User: The target is a VOC domain-containing protein from a Chloroflexota bacterium.

Target sequence: MLLKMHHTGFVVSDLDIVARFYKDVIGLTPLPRRERDGGPISQILGYERTHIKIAEFVHGEYMLELIEYVHPPGSDAHIKERNSFGASHIAFVVEDIDEAYERLIANGAQRLNPPIEIADGKKGCYLQDPDGNWVELLELG

Starting nanobody: QVQLVESGGGLVQAGGSLRLSCAASGFIFDINDMYWYRQAPGKEREWVAAIDGFDGSTEYADSVKGRFTISRDNAKNTVYLQMNSLKPEDTAVYYCYVWDGGHYWGQGTQVTVSA

Co-folded model of the target and the binder:
Amino acid sequence: MLLKMHHTGFVVSDLDIVARFYKDVIGLTPLPRRERDGGPISQILGYERTHIKIAEFVHGEYMLELIEYVHPPGSDAHIKERNSFGASHIAFVVEDIDEAYERLIANGAQRLNPPIEIADGKKGCYLQDPDGNWVELLELG
Amino acid sequence: QVQLVESGGGLVQAGGSLRLSCAASGFIFDINDMYWYRQAPGKEREWVAAIDGFDGSTEYADSVKGRFTISRDNAKNTVYLQMNSLKPEDTAVYYCYVWDGGHYWGQGTQVTVSA
């Protein structure tokens, strides 16, 4: 029986760069970095001699996990489109979406379209983090 | 309700040892990572050690590597911190911590290391 949803994970090409974005720009609370080099993680992931670096971030009831594969090395392919099969995104509710959008772009996010009004004071937009992961911003009025 | 209760602190001479315990309840212990932090007077709380809930892997702050050992007993829902070769700069209140949909801290246990 399912007990709880625990976290969402993104695989990233450079843990330090992407972790800094979610810590210092988005403002999530970091937990201590972890690393696995061999051991049970190899059996769990199904790769021989697995070596991964892990950064976890929390806010409220949510946990975001970032994983960099040192071995086997990750793909340098990025998700090209929001509508690609397997594409995913994470969403943040913010107080001032126009200010947040400009600040994120200035600090490593990749631009798509500026925020627009969805309904009665609610605004939304999409952008990408420094590694191309999709991020949605919402202002609920 | 998540509860964390630390014990085992005290006064010890430099070079001595102490073993801290943290009894945990109110969450699924076996899948949650457990952490030790400490806070010296007038300083910010700093991370000391972590232990993975699933595979038991451990991580340590550079200042304690080789001297401190974190461990867990899943049957007793308890995490431990064995502190060896203690130094006066290890003097602090030591806190057990878990994140489980929220931030949960114990009340802390005082460790005082005299010269």

Expert: All structures and outcomes here are computed predictions, not laboratory measurements.

User: What does Y97L/G102Y do to the binder?

Expert: It brings a large predicted loss. In the binder's CDR3, Tyr97 rests against target Leu31, and Gly102 grazes target Gly60. Leucine has less reach than tyrosine, and a ring in place of glycine may crowd the loop. The mutant cannot be placed reliably on the target, so both explanations are tentative. The starting design remains the running best.

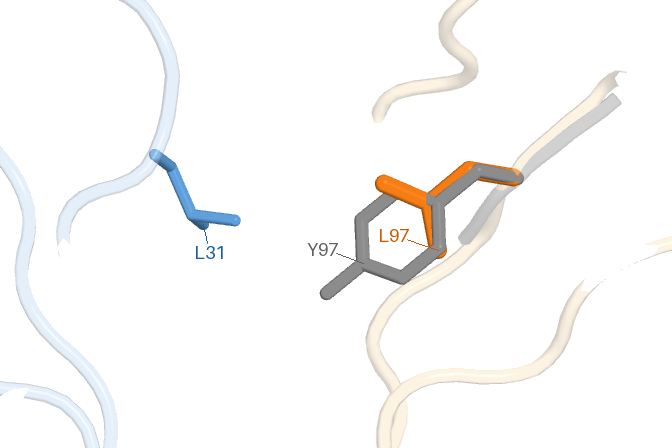
Y97L beside target Leu31, with the old side chain gray, the new one orange and the target blue, as in every close-up. Throughout, dashed lines are the polar contacts of just the one model drawn; the text goes by what most predictions agree on, which may be fewer bonds.

User: How about D33W/F54M/D55W?

Expert: Computed binding goes down sharply. Binder Asp33 in CDR1 and Asp55 in CDR2 form salt bridges with target Arg34 and Arg36 respectively, while binder Phe54 meets Ile44 on a target helix. The mutant's binding position is uncertain, but bulky, neutral tryptophans cannot reproduce those charge pairs.

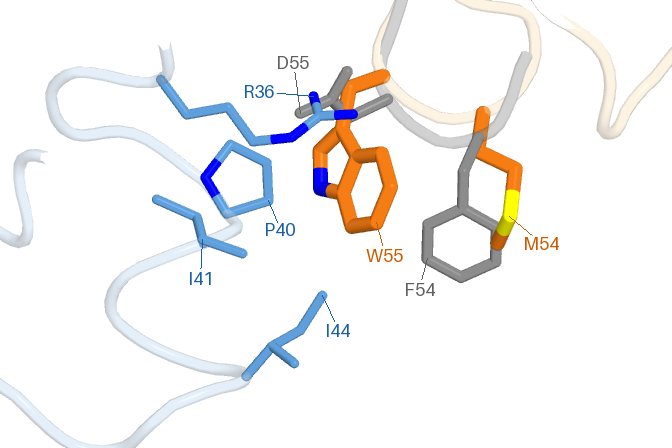
D55W and F54M with target Arg36, Pro40, Ile41 and Ile44.

User: What happens with W99M/H103N?

Expert: The pair is predicted to be very harmful. Binder Trp99 lies across target Val58, Glu61, Tyr62 and Met63, and binder His103 touches target Thr29. No dependable complex emerges for the mutant. A slender methionine probably covers that patch poorly, though His103 changes too.

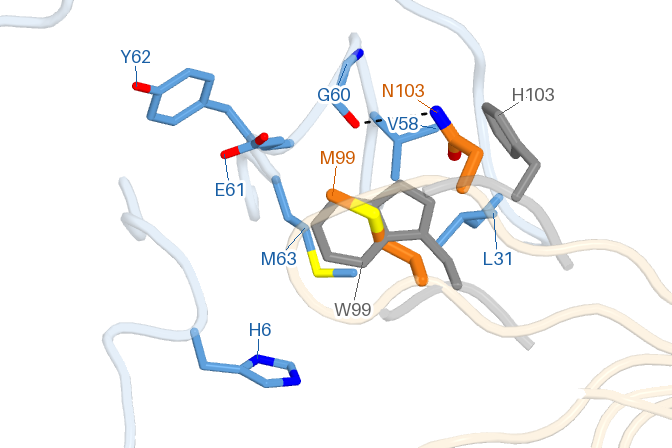
W99M and H103N near target Val58, Glu61, Tyr62 and Met63.

User: And D33V/G101S/H103E?

Expert: The modelled interaction gets stronger, and this becomes the running best. Binder Asp33 pairs with target Arg34 but also sits near the target's negative Glu56. Valine keeps contact with the arginine and may relieve that repulsion. Binder Ser101 only skims the surface, and Glu103 gives up the contact with target Thr29.

Elsewhere, binder Asn32 gains a hydrogen bond to target His6, and binder Tyr35 and Tyr37 pick up target Leu31 and Pro32 respectively. No single edit can take the credit.

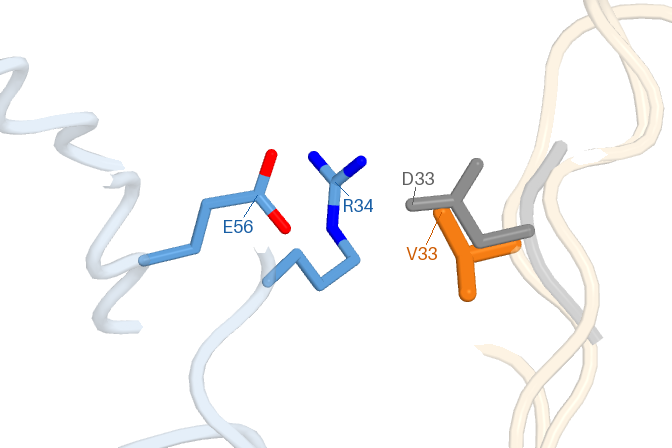
D33V with target Arg34 and Glu56.

User: What does Y35N/D52G do on that background?

Expert: It is predicted to destabilize the complex severely. Binder Tyr35 covers target Leu31 and Pro32, and binder Asp52 in CDR2 bridges to target Arg34 and Arg36. Removing both the ring and the charge plausibly explains the result, although the mutant's placement is too uncertain to inspect.

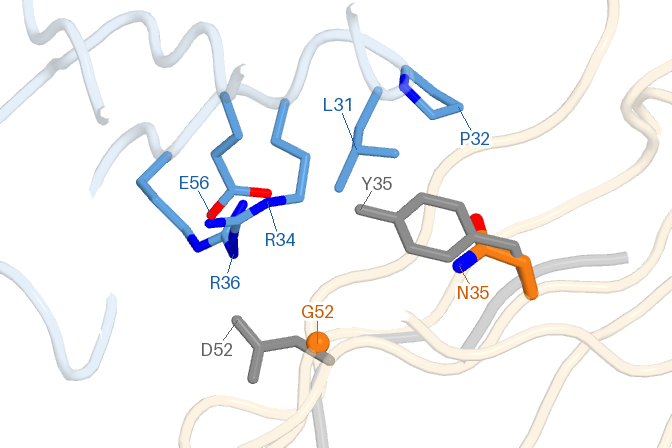
Y35N and D52G with target Leu31, Pro32, Arg34 and Arg36.

User: How does E59F/G102R fare?

Expert: The modelled interaction gets much weaker. Binder Glu59 in CDR2 touches target Arg34, hydrogen-bonds to the Glu35 backbone and forms a salt bridge with Arg36. Phenylalanine keeps only the Arg34 contact, suggesting that the polar links matter. Binder Arg102 merely brushes target Gly60, and binder Ser57 stops resting against target Arg36.

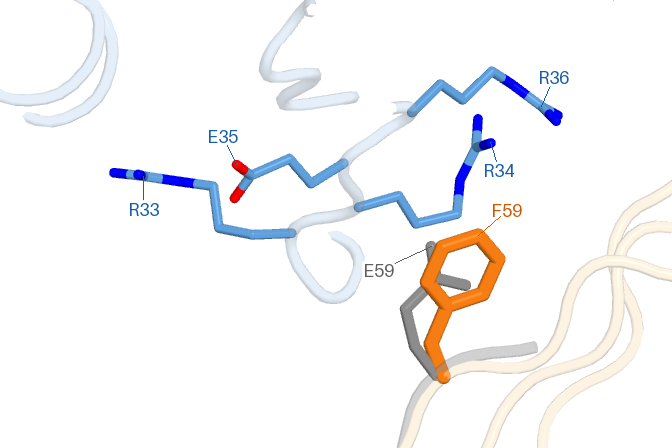
E59F alongside target Arg33, Arg34, Glu35 and Arg36.

User: What about D52S/D100I?

Expert: The predicted loss is large. Binder Asp52 pairs with target Arg34 and Arg36, and binder Asp100 with target Lys4. Both replacements are neutral, so lost charge attraction is a likely cause, but there is no trustworthy bound structure to check.

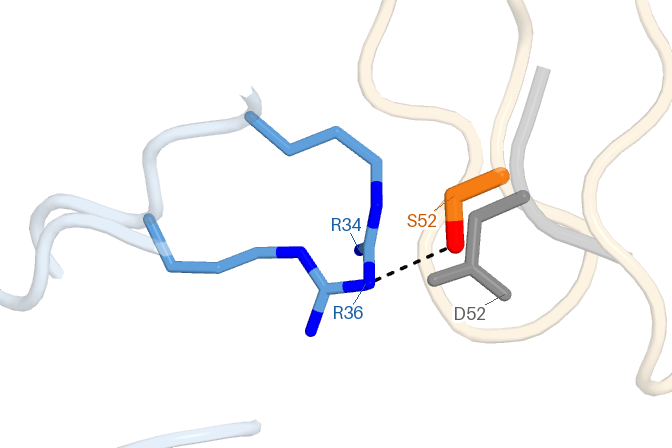
D52S facing target Arg34 and Arg36.

User: And I31H/D52Y?

Expert: Computed binding drops steeply. Binder Tyr52 leans on target Arg34 but cannot replace the aspartate's salt bridges, and binder His31 loses isoleucine's faint touch on target His6. Nearby, binder Asn32, Val33 and Tyr35 also lose contacts, which suggests that CDR1 is unsettled.

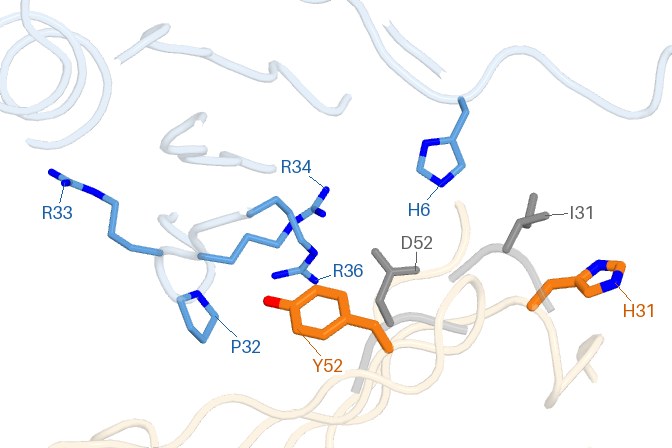
D52Y and I31H with target His6, Arg34 and Arg36.

User: What comes of I28T/W99H/D100S?

Expert: This mutant is predicted to be harmful. Binder Thr28 loses isoleucine's contact with target Leu3. Binder His99 retains much of tryptophan's footprint but misses target Tyr62, and binder Ser100 offers target Lys4 a hydrogen bond in place of a salt bridge. New contacts, including binder Ile31 with target His6, apparently do not compensate.

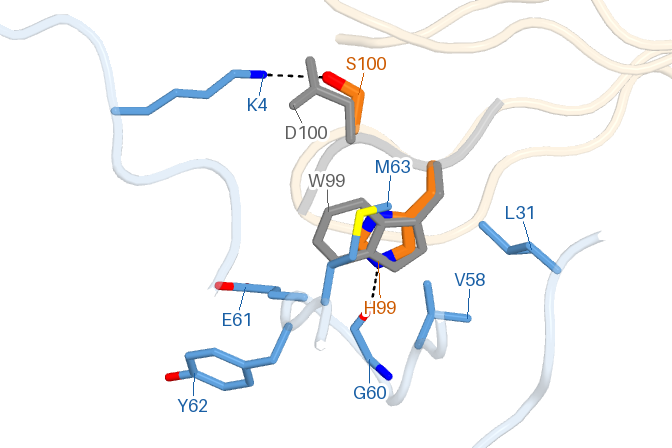
W99H and D100S near target Lys4, Val58, Glu61, Tyr62 and Met63.

User: How about S57I/S101Y?

Expert: Computed binding goes up, making this the running best. Where serine hardly reaches the target, binder Tyr101 lies against target Lys4, His6 and Glu61 and hydrogen-bonds to the Met5 backbone. Binder Ile57 stays against target Arg36 without serine's hydrogen bond.

The binder also loses its Asn32 hydrogen bond and Asp100 salt bridge, while its Glu103 gains target Val58. Tyrosine's broad contact is a plausible source of the gain, but the edits are not separated.

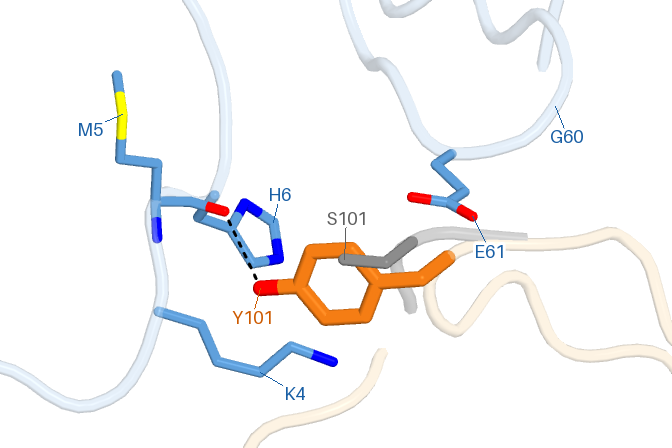
S101Y with target Lys4, Met5, His6 and Glu61.

User: What does V33I/Y101D/E103Y do?

Expert: It is predicted to destabilize the complex greatly. Binder Asp101 forms a salt bridge with target Lys4 but loses tyrosine's hold on target Met5 and His6. Binder Ile33 meets target Arg34, and binder Tyr103 spreads over target Val58, His59 and Gly60, while binder Gly102 loses a backbone hydrogen bond to that glycine. The added contacts seem a poor exchange for Tyr101, though any of these edits could contribute.

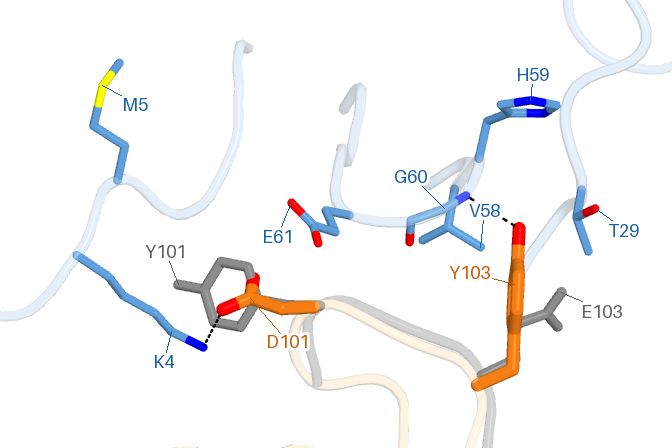
Y101D and E103Y near target Lys4, Val58, His59, Gly60 and Glu61.

User: And D52Q/E59D/G102S?

Expert: A large predicted loss follows. Binder Asp52 and Glu59 both engage target Arg34 and Arg36, and the edits neutralize one acid and shorten the other. Serine may also disturb the backbone bond between binder Gly102 and target Gly60. With the mutant's position unresolved, these remain inferences.

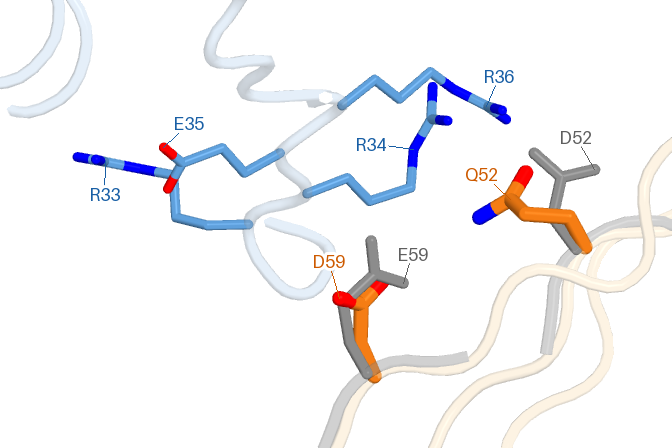
E59D and D52Q with target Arg33, Arg34, Glu35 and Arg36.

User: What happens with N32E/I51F?

Expert: The pair is predicted to be helpful and joins the running best. Binder Asn32 has no lasting contact at this stage, whereas the longer Glu32 rests against target His6 and hydrogen-bonds to it. Binder Phe29, Phe54 and Tyr101 also gain contact with target Lys4, Ile44 and Met5 respectively. Binder position 51 has no stable target partner before or after, so any contribution from it is probably indirect.

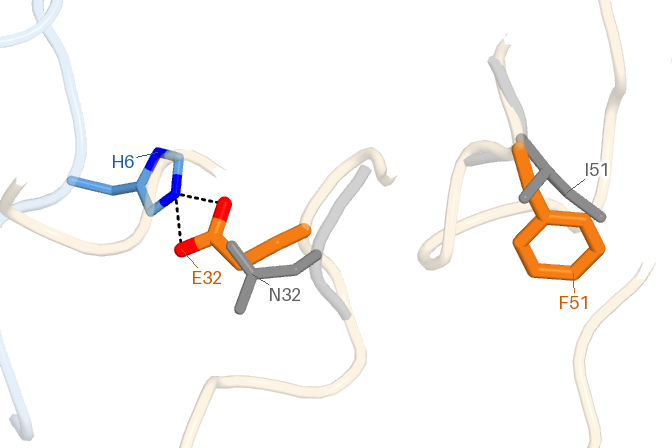
N32E and I51F with target His6.

User: How does D55E/I57Y/G102A fare?

Expert: The modelled interaction gets weaker. Binder Glu55 preserves the salt bridge to target Arg36, and binder Tyr57 adds contact with target Pro40 and a hydrogen bond to the Gly38 backbone. Binder Ala102, like the glycine, makes only glancing contact. However, binder Phe29, Glu32 and Val33 lose packing, so the CDR2 additions may come at CDR1's expense.

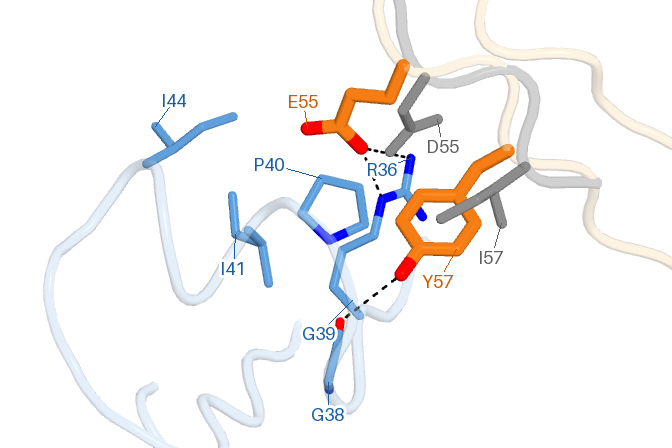
I57Y and D55E near target Arg36, Gly38 and Pro40.

User: What about I31N/D52E?

Expert: Computed binding goes down a long way. Binder Glu52 still bridges to target Arg34 and Arg36, and binder Asn31 loses only a light touch on target His6, so the local contacts hardly explain the size. Binder Phe29, Glu32 and Val33 again lose packing, perhaps because the longer acid or the loss of isoleucine shifts CDR1.

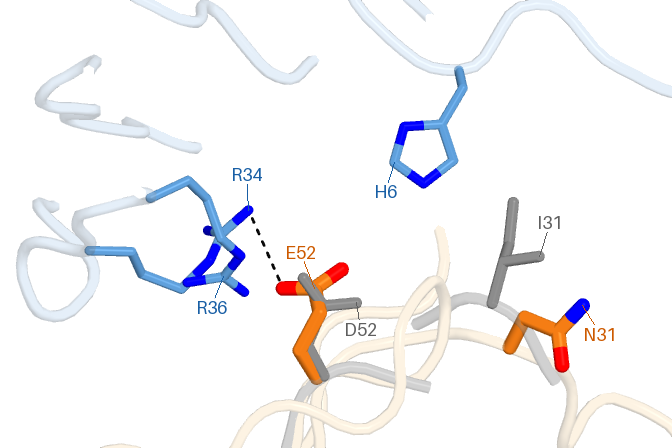
D52E and I31N with target His6, Arg34 and Arg36.

User: And D52E/Y101F?

Expert: It gives a predicted loss. Lacking tyrosine's hydroxyl, binder Phe101 stays against target Lys4 and His6 but loses Glu61 and Met5, including the backbone hydrogen bond. Binder Glu52 keeps the salt bridges, while binder Val33 and Tyr35 slip from target Arg34 and Leu31. Either the missing hydroxyl or the longer acid could be responsible.

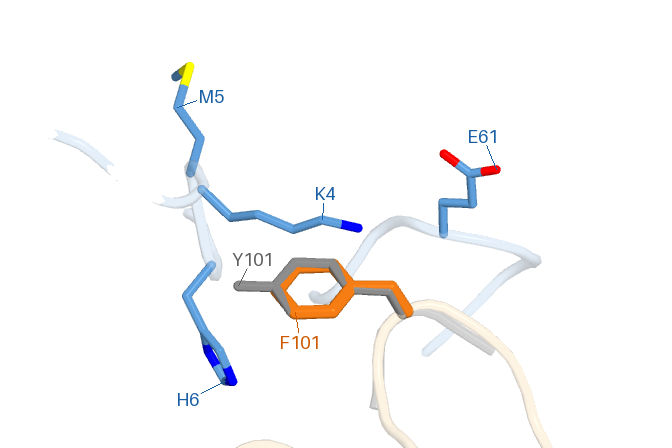
Y101F with target Lys4, Met5, His6 and Glu61.

User: Which design is best overall?

Expert: The one carrying N32E/D33V/I51F/S57I/G101Y/H103E, a large predicted gain over the start, with a confidently modelled interface.

Final sequence: QVQLVESGGGLVQAGGSLRLSCAASGFIFDIEVMYWYRQAPGKEREWVAAFDGFDGITEYADSVKGRFTISRDNAKNTVYLQMNSLKPEDTAVYYCYVWDYGEYWGQGTQVTVSA

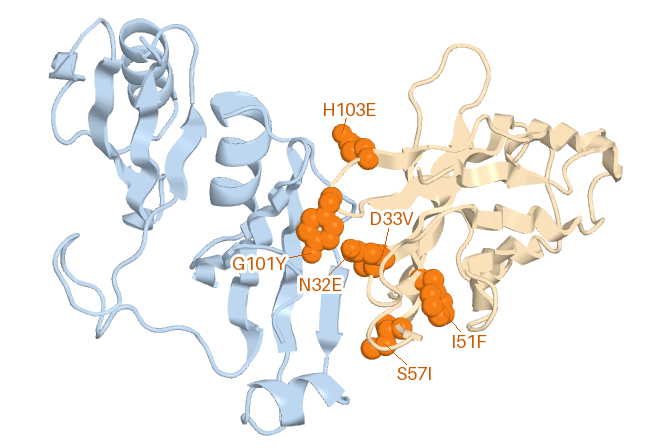
The whole final complex, with the target pale blue, the binder pale orange and side chains that differ from the start as orange spheres.

User: What does this target want from a binder?

Expert: The predictions favor acids facing target Arg34 and Arg36, supplied by binder Asp52, Asp55 and Glu59. At binder position 33, near target Glu56, they lean toward a small, neutral valine.

They also favor aromatic coverage: binder Trp99 over target Val58 and Glu61 to Met63, binder Tyr101 along target Lys4 to His6, and binder Phe54 on target Ile44. Binder Tyr35 and Tyr97, with framework Tyr37 and Trp47, cover the target's nonpolar Leu31 and Pro32 patch. Binder Glu32 provides a hydrogen-bond partner for target His6.

Because the edits come in groups, each preference is an inference. Still, every mutant that replaces binder Asp52 is predicted to bind more weakly, even with glutamate. The predictions also argue against shrinking the binder's rings at 35, 97, 99 or 101, removing or shortening its acid at 59, and adding contacts that cost CDR1 its fit.